# Nanobody recognition of a PepSY domain

A surface that mixes charged and nonpolar groups poses a problem for any binder: covering its hydrocarbon releases water favorably, but covering its charges costs hydration that new polar contacts must repay. The PepSY domain-containing protein from Fibrella presented such a surface to a nanobody, with carboxylates and basic side chains near an exposed phenylalanine. All structures and binding effects described here were computed, and none is an experimental finding.

Target sequence: MPQLTEQEVIKMAAQALQTHKMGFDPLEGFQARYVENKSLRDGQIDSVWIVSYVTPPSSFDQHDHFMYISDSRGEILYIITQSGYVG

Starting nanobody: QVQLVESGGGLVQAGGSLRLSCAASGFTFSIYSAYWYRQAPGKEREWVAAIRNRRGSLRYADSVKGRFTISRDNAKNTVYLQMNSLKPEDTAVYYCNVLLVSSYYDFHWYWGQGTQVTVSA

Computed backbone of the complex, before any changes:
Amino acid sequence: MPQLTEQEVIKMAAQALQTHKMGFDPLEGFQARYVENKSLRDGQIDSVWIVSYVTPPSSFDQHDHFMYISDSRGEILYIITQSGYVG
Amino acid sequence: QVQLVESGGGLVQAGGSLRLSCAASGFTFSIYSAYWYRQAPGKEREWVAAIRNRRGSLRYADSVKGRFTISRDNAKNTVYLQMNSLKPEDTAVYYCNVLLVSSYYDFHWYWGQGTQVTVSA
């Protein structure tokens, strides 16, 4: 059972993007999925929330982004994009 | 190995139609999101259409709204771009960009090699 709620992780994601002056497309919004026993970037296994969003609309580009949030530690781990990790 | 196979390009007269396909094979992944881009000679690559795993989210560039339709067939892991009422300005190399997801919720991005669409006046 997750320790964090969907609404809590979406709020964390929105606040983190604002703090780092990173944008998202508000028409697409955020979607969050809880994944148990996920293998992480560092090789550790944790239960995580994966918060998906897309970059702000532009005439030339938009990309899917995935923010990983540790449920057990209550912290943002990193963002995965098509260009690699941000974070 | 994952392969993307783009097809359906060619030469067509203005007002005509083409249907582009982008099929992913070689694994048991499903399409999470897919994008079509195009690039005409001497111009930046531009986004054309998107279909996302956000409850049927479909987005189109203003220049193609009402003329182009993106769709997908999840059973075939294939994305389509139906292009109607084609104009010479639509002449470009069209690229698919797909984001695949595994059953373990791992994400993988792939680009197609491009397919030429030429619309004659």
């Amino acid at each position: 059972m997750p320790q964090l709620t969907e609404q809590e992780v979406i709020k964390m994601a929105a606040q983190a993007l604002q703090t780092h002056k990173m944008g998202f497309d508000p028409l697409e919004g955020f979607q969050a999925r809880y994944v148990e026993n996920k293998s992480l970037r560092d090789g550790q296994i944790d239960s995580v929330w994966i918060v998906s969003y897309v970059t702000p609309p532009s005439s030339f580009d938009q990309h899917d982004h995935f923010m990983y949030i540790s449920d057990s530690r209550g912290e943002i781990l990193y963002i995965i994009t098509q260009s690699g990790y941000v974070g | 190995q994952v392969q993307l196979v783009e097809s359906g390009g060619g030469l067509v007269q203005a007002g005509g139609s083409l249907r582009l396909s982008c099929a992913a094979s070689g694994f048991t992944f499903s399409i999470y999101s897919a994008y079509w881009y195009r690039q005409a000679p001497g111009k930046e690559r531009e986004w054309v259409a998107a279909i996302r795993n956000r409850r049927g989210s479909l987005r189109y560039a203003d220049s193609v709204k009402g003329r182009f339709t993106i769709s997908r067939d999840n059973a075939k892991n294939t994305v389509y771009l139906q292009m109607n009422s084609l104009k010479p300005e639509d002449t470009a190399v069209y690229y698919c960009n797909v984001l695949l997801v595994s059953s373990y919720y791992d994400f993988h991005w792939y680009w197609g090699q491009g397919t030429q669409v030429t619309v004659s006046a």

Numbering ran sequentially along each chain, without antibody conventions. Each mutant was made from, and compared with, the working design, the best binder up to that point. Residues belong to the binder unless marked as the target's.

## R52F

The R52F change in CDR2 was predicted to enhance affinity, and the mutant became the working design. Arginine had formed a salt bridge with target E28 and a hydrogen bond to target Q62. Phenylalanine gave these up and packed against target V54, Q62 and D64, suggesting that a broad, flat face suited this spot better than a charge.

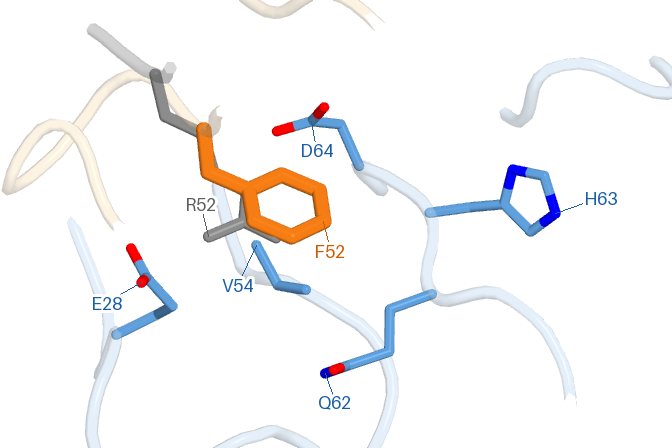
R52F beside target E28, V54, Q62 and D64, with the old side chain gray, the new one orange and target residues blue. The close-ups each come from a single predicted structure, whose polar contacts are dashed; some don't hold up in repeat predictions, and the text doesn't count them.

## D106V

Bearing D106V in CDR3, the binder was predicted to bind less strongly. Aspartate had paired with target K38, whereas valine only grazed it, probably leaving the lysine's charge uncompensated.

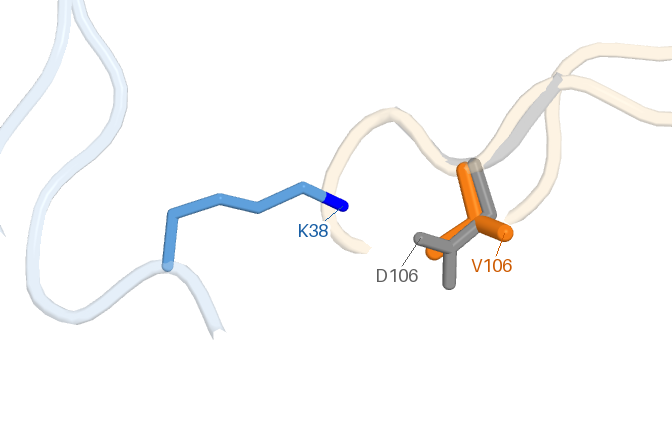
D106V beside target K38.

## S33I

The next mutant, S33I in CDR1, was a looser binder than the working design in the model. Serine's hydrogen bond to target D64 disappeared, and the nanobody adopted a different pose, with isoleucine against target F30. The small hydroxyl may have helped fix the original orientation.

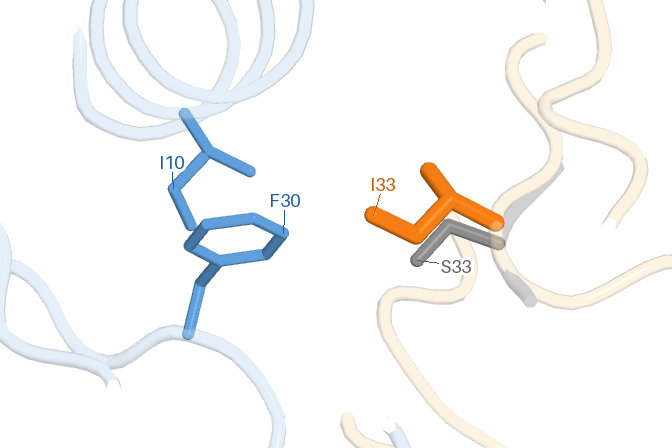
S33I with target I10 and F30, the old binder overlaid on the new pose.

## Y105F

The Y105F change in CDR3 was computed to be roughly affinity-neutral and was not kept. Phenylalanine preserved the packing on target R33 and V35 and the backbone hydrogen bond to target K38. Tyrosine's hydrogen bond to target R33 was lost and appeared dispensable.

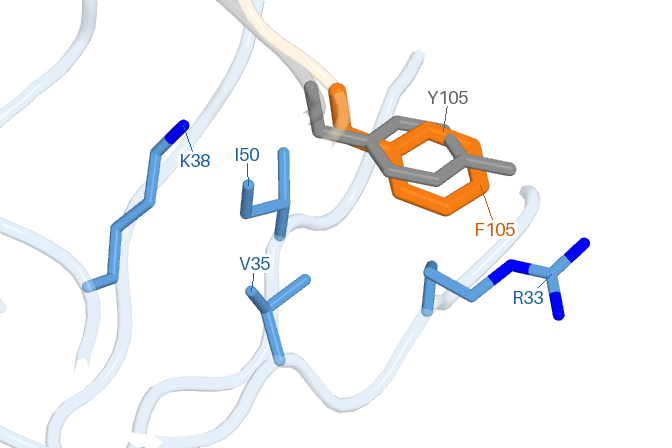
Y105F among target R33, V35, K38 and I50.

## F52L

With F52L, the binder was expected to hold the target less strongly. Leucine still packed on target V54 but no longer on Q62 or D64, so hydrophobicity without the ring's breadth seemed insufficient.

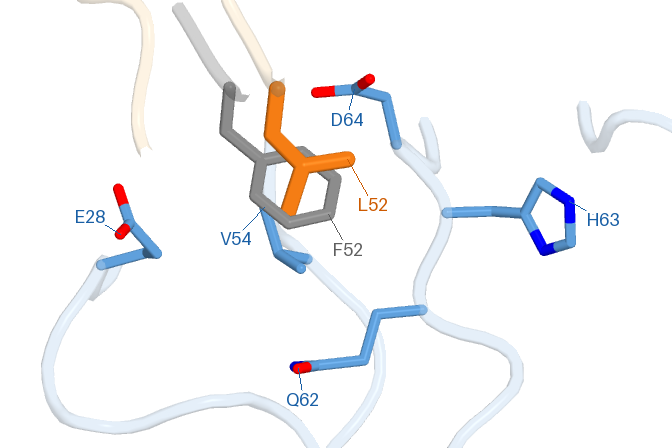
F52L near target V54, Q62 and D64.

## F52S, N97F and D106L

Combining F52S, N97F and D106L gave a far looser predicted binder. The changes removed the ring at 52, the hydrogen bond from N97 in CDR3 to target Q82, and the salt bridge to target K38. No reliable pose emerged, and their effects could not be separated.

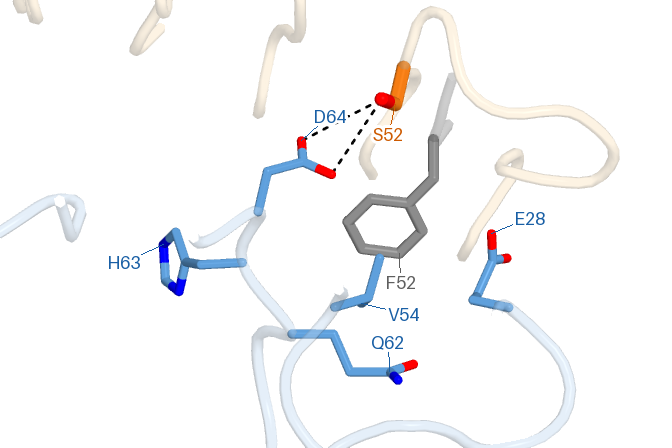
F52S with target V54, Q62 and D64.

## W109T

The W109T change in CDR3 sharply reduced predicted affinity. The indole had spread across target F66, I80, T81 and Q82, while threonine merely brushed Q82. A short side chain apparently could not cover this largely nonpolar patch.

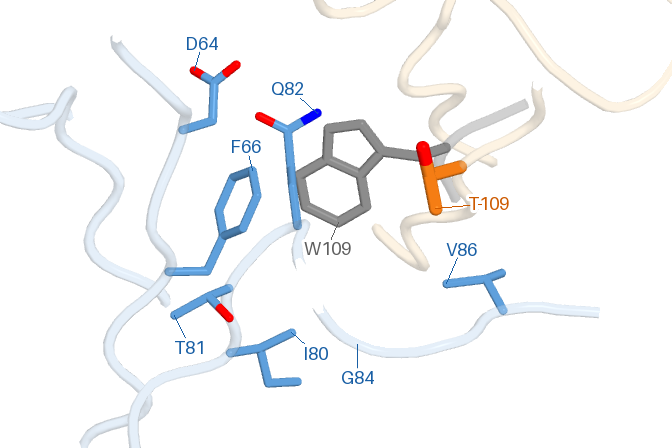
W109T facing target F66, I80, T81 and Q82.

## S33V, L99N and W109Y

Carrying S33V, L99N and W109Y, the binder was modelled to bind much less strongly. Valine removed a hydrogen-bond donor for target D64, asparagine replaced a CDR3 leucine packed on target D64 and F66, and tyrosine shrank the ring at 109. Without a dependable pose, no individual cause could be assigned.

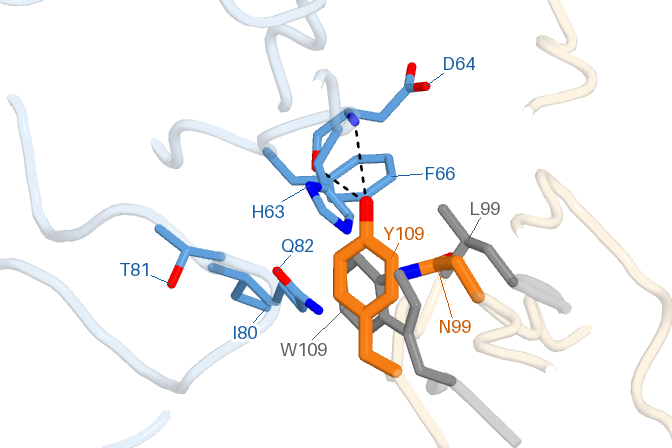
W109Y and L99N near target D64, F66 and I80.

## F107P

The F107P mutant, altered in CDR3, was a tighter predicted binder and became the working design. Phenylalanine had packed on target F66, and proline reached target I80 as well. Its compact ring may have fitted better or stiffened the loop. Elsewhere, framework Y37 gained a hydrogen bond to target Q82, while R59 lost its salt bridge to target E28.

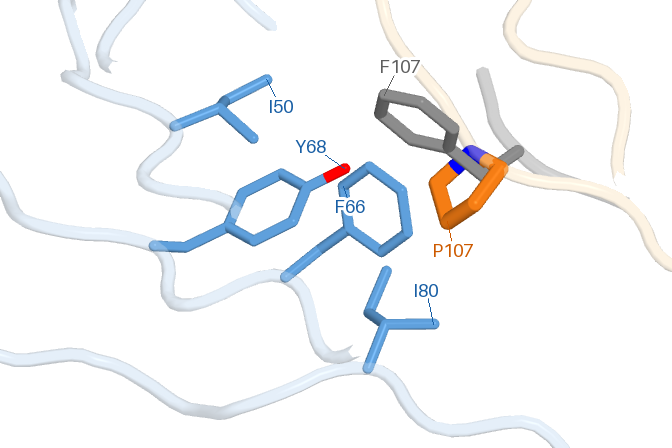
F107P beside target F66 and I80.

## Y105W

The Y105W change was about neutral for computed affinity and was set aside. Tyrosine by now made only glancing contact with target R33, whereas tryptophan packed on target Q31, R33 and F66. The added contact brought no evident benefit.

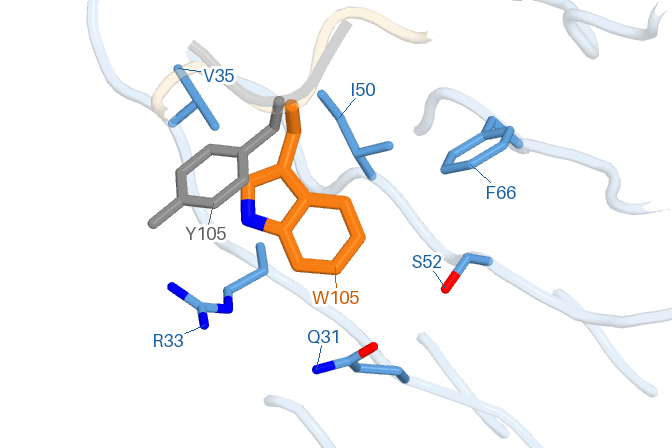
Y105W among target Q31, R33 and F66.

## L99F, Y104W and W109T

Bearing L99F, Y104W and W109T, the binder was predicted to bind far less strongly. F99 extended toward target T81 and Q82, W104 lost tyrosine's packing on target V35, and T109 packed only on target Q82. W109T had been costly alone and plausibly contributed again.

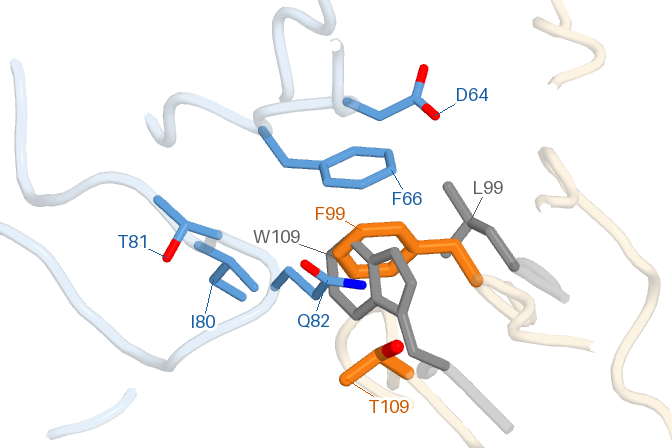
L99F and W109T with target D64, F66, T81 and Q82.

## L99Y

Evaluated alone, L99Y gave a much looser binder in the model. Tyrosine packed on target D64 and F66 just as leucine had, so its own contacts did not explain the result. Its bulk may have disturbed the wider fit, since framework W47 lost packing on target F60 and F52 on target D64.

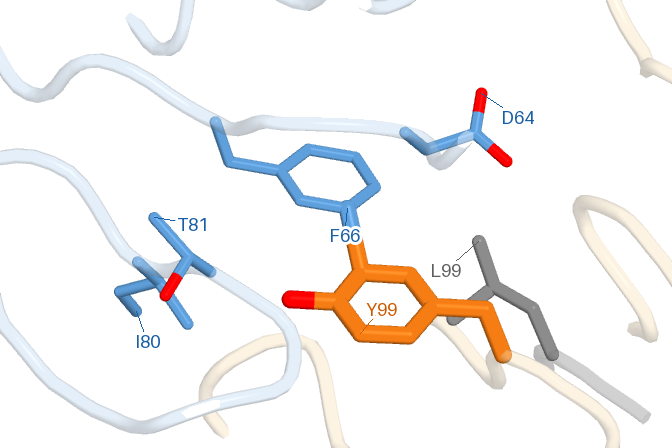
L99Y against target D64 and F66.

## N97Y

The N97Y change lowered predicted affinity. Asparagine's hydrogen bond to target Q82 gave way to packing on target H63, and Y37 also lost its bond to that glutamine. A small amide probably suited this polar network better than a ring.

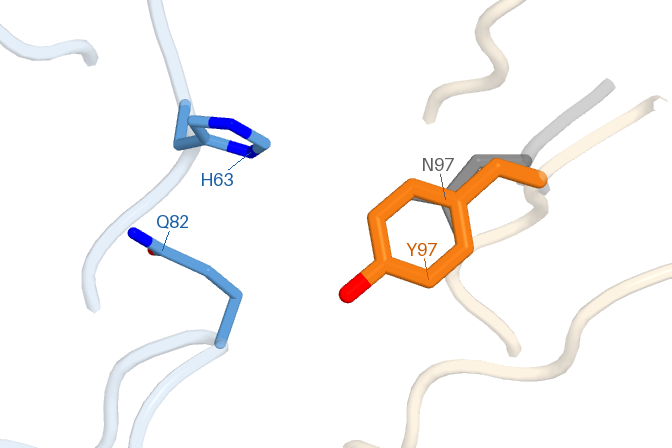
N97Y with target H63 and Q82.

## R55Q, Y105W and W109Y

With R55Q, Y105W and W109Y, computed binding was far weaker. Q55 in CDR2 lost arginine's contacts with target E28, and W105 packed on target R33 and V35. Y109 hydrogen-bonded to the backbone of target D64 but no longer covered target F66 or I80. Y105W alone had been neutral, casting suspicion on the other two changes.

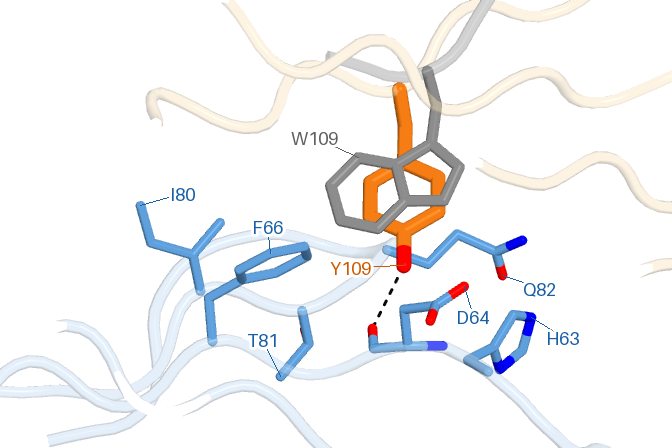
W109Y near target D64, F66, I80, T81 and Q82.

## Y104F

The Y104F mutant, altered in CDR3, was predicted to bind about as tightly as the working design and was not retained. Packing on target V35 lapsed, but the hydrogen bond to target K38 survived, since it came from the backbone and needed no hydroxyl.

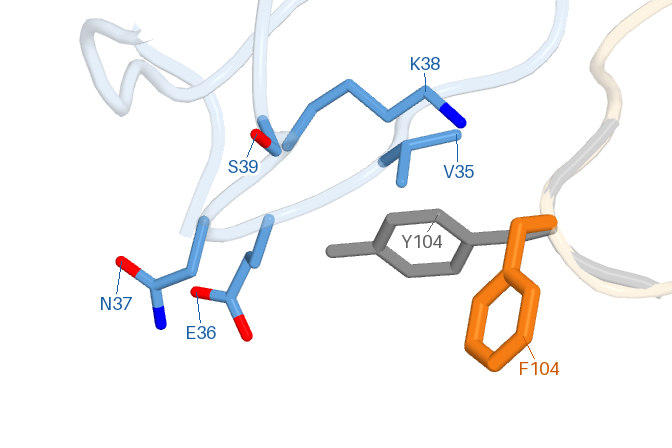
Y104F beside target V35 and K38.

## N53R, L58P and Y105D

Together, N53R, L58P and Y105D enhanced predicted affinity, and all three entered the working design. In CDR2, N53 had scarcely reached the target, whereas arginine packed on target E28 and Q31 and hydrogen-bonded to the backbone of target E28, G29 and S52. Position 58 stayed clear of the target, and D105 lightly touched target R33 and K38. Guanidinium suits backbone carbonyls, but no mutant isolated its contribution.

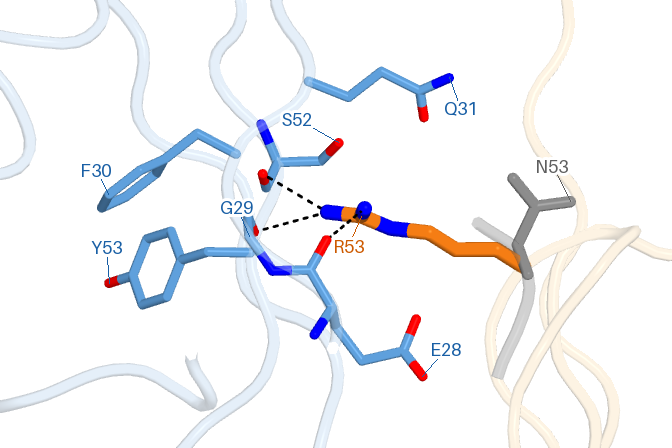
N53R among target E28, G29, Q31 and S52.

## S33F, S102A and S103Y

Bearing S33F, S102A and S103Y, the binder was expected to bind much less strongly. F33 packed on target D64 instead of hydrogen-bonding to it, and neighboring Y32 lost its contacts with target Q31, S52 and F66. In CDR3, A102 remained peripheral and Y103 added packing on target R33. Crowding at 33 was a plausible but unproven cause.

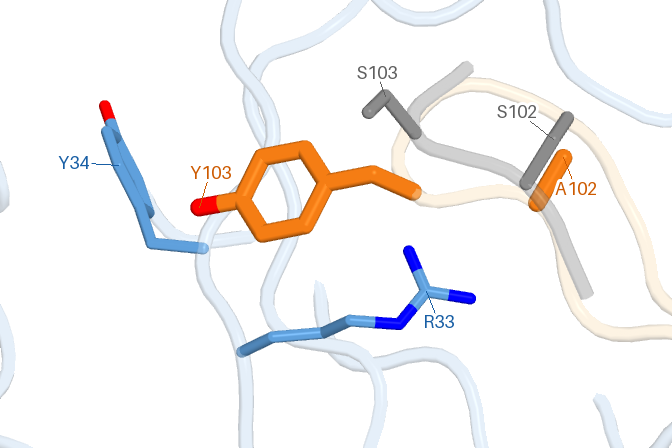
S103Y and S102A beside target R33 and Y34.

## S33N, F52T and W109L

The combination of S33N, F52T and W109L was a far looser predicted binder, and its pose shifted. N33 kept a hydrogen bond to target D64, but T52 traded packing on target Q62, H63 and D64 for contact with target E28, and L109 left the patch around target F66. Losing both aromatic rings probably mattered, although the changes were not tested separately.

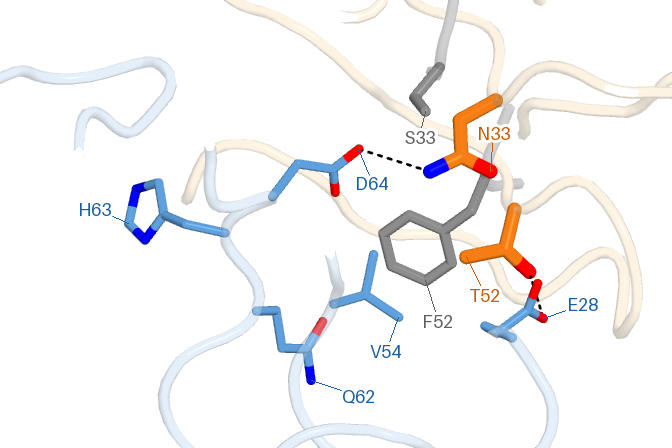
F52T and S33N with target E28, V54, Q62 and D64.

## The final design

The best design carried R52F, N53R, L58P, Y105D and F107P. Its predicted binding was far stronger than that of the starting nanobody, and its interface was modelled with confidence.

Final nanobody: QVQLVESGGGLVQAGGSLRLSCAASGFTFSIYSAYWYRQAPGKEREWVAAIFRRRGSPRYADSVKGRFTISRDNAKNTVYLQMNSLKPEDTAVYYCNVLLVSSYDDPHWYWGQGTQVTVSA

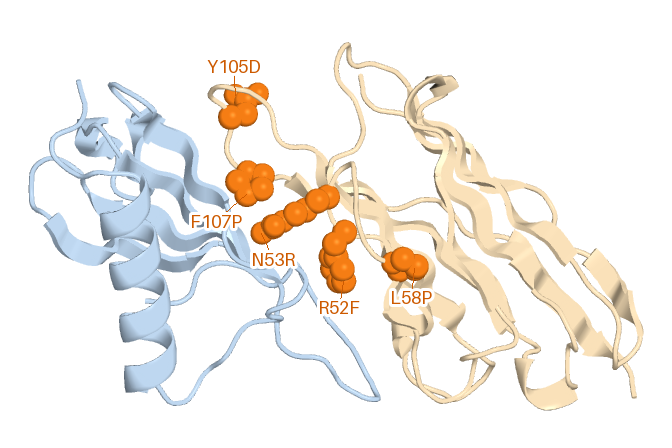
The final complex, with the target pale blue, the binder pale orange and side chains that differ from the start as orange spheres.

## What the target asked of a binder

The predictions favored covering target F66 and I80 with closely fitting nonpolar side chains: a large indole at 109 and a compact proline at 107, with leucine at 99 beside target F66. Over target V54 and Q62, they preferred phenylalanine at 52 to arginine or leucine.

Around this packing they favored small polar partners: S33 for target D64, N97 for target Q82 and the carboxylate of D106 for target K38. Arginine at 53 suited the backbone near target E28, though it was tested only alongside other changes. Positions 104 and 105 were more tolerant.

The changes to avoid, on these predictions, were shrinking F52 or W109, removing the charge at 106, and adding bulk at 33, 97 or 99.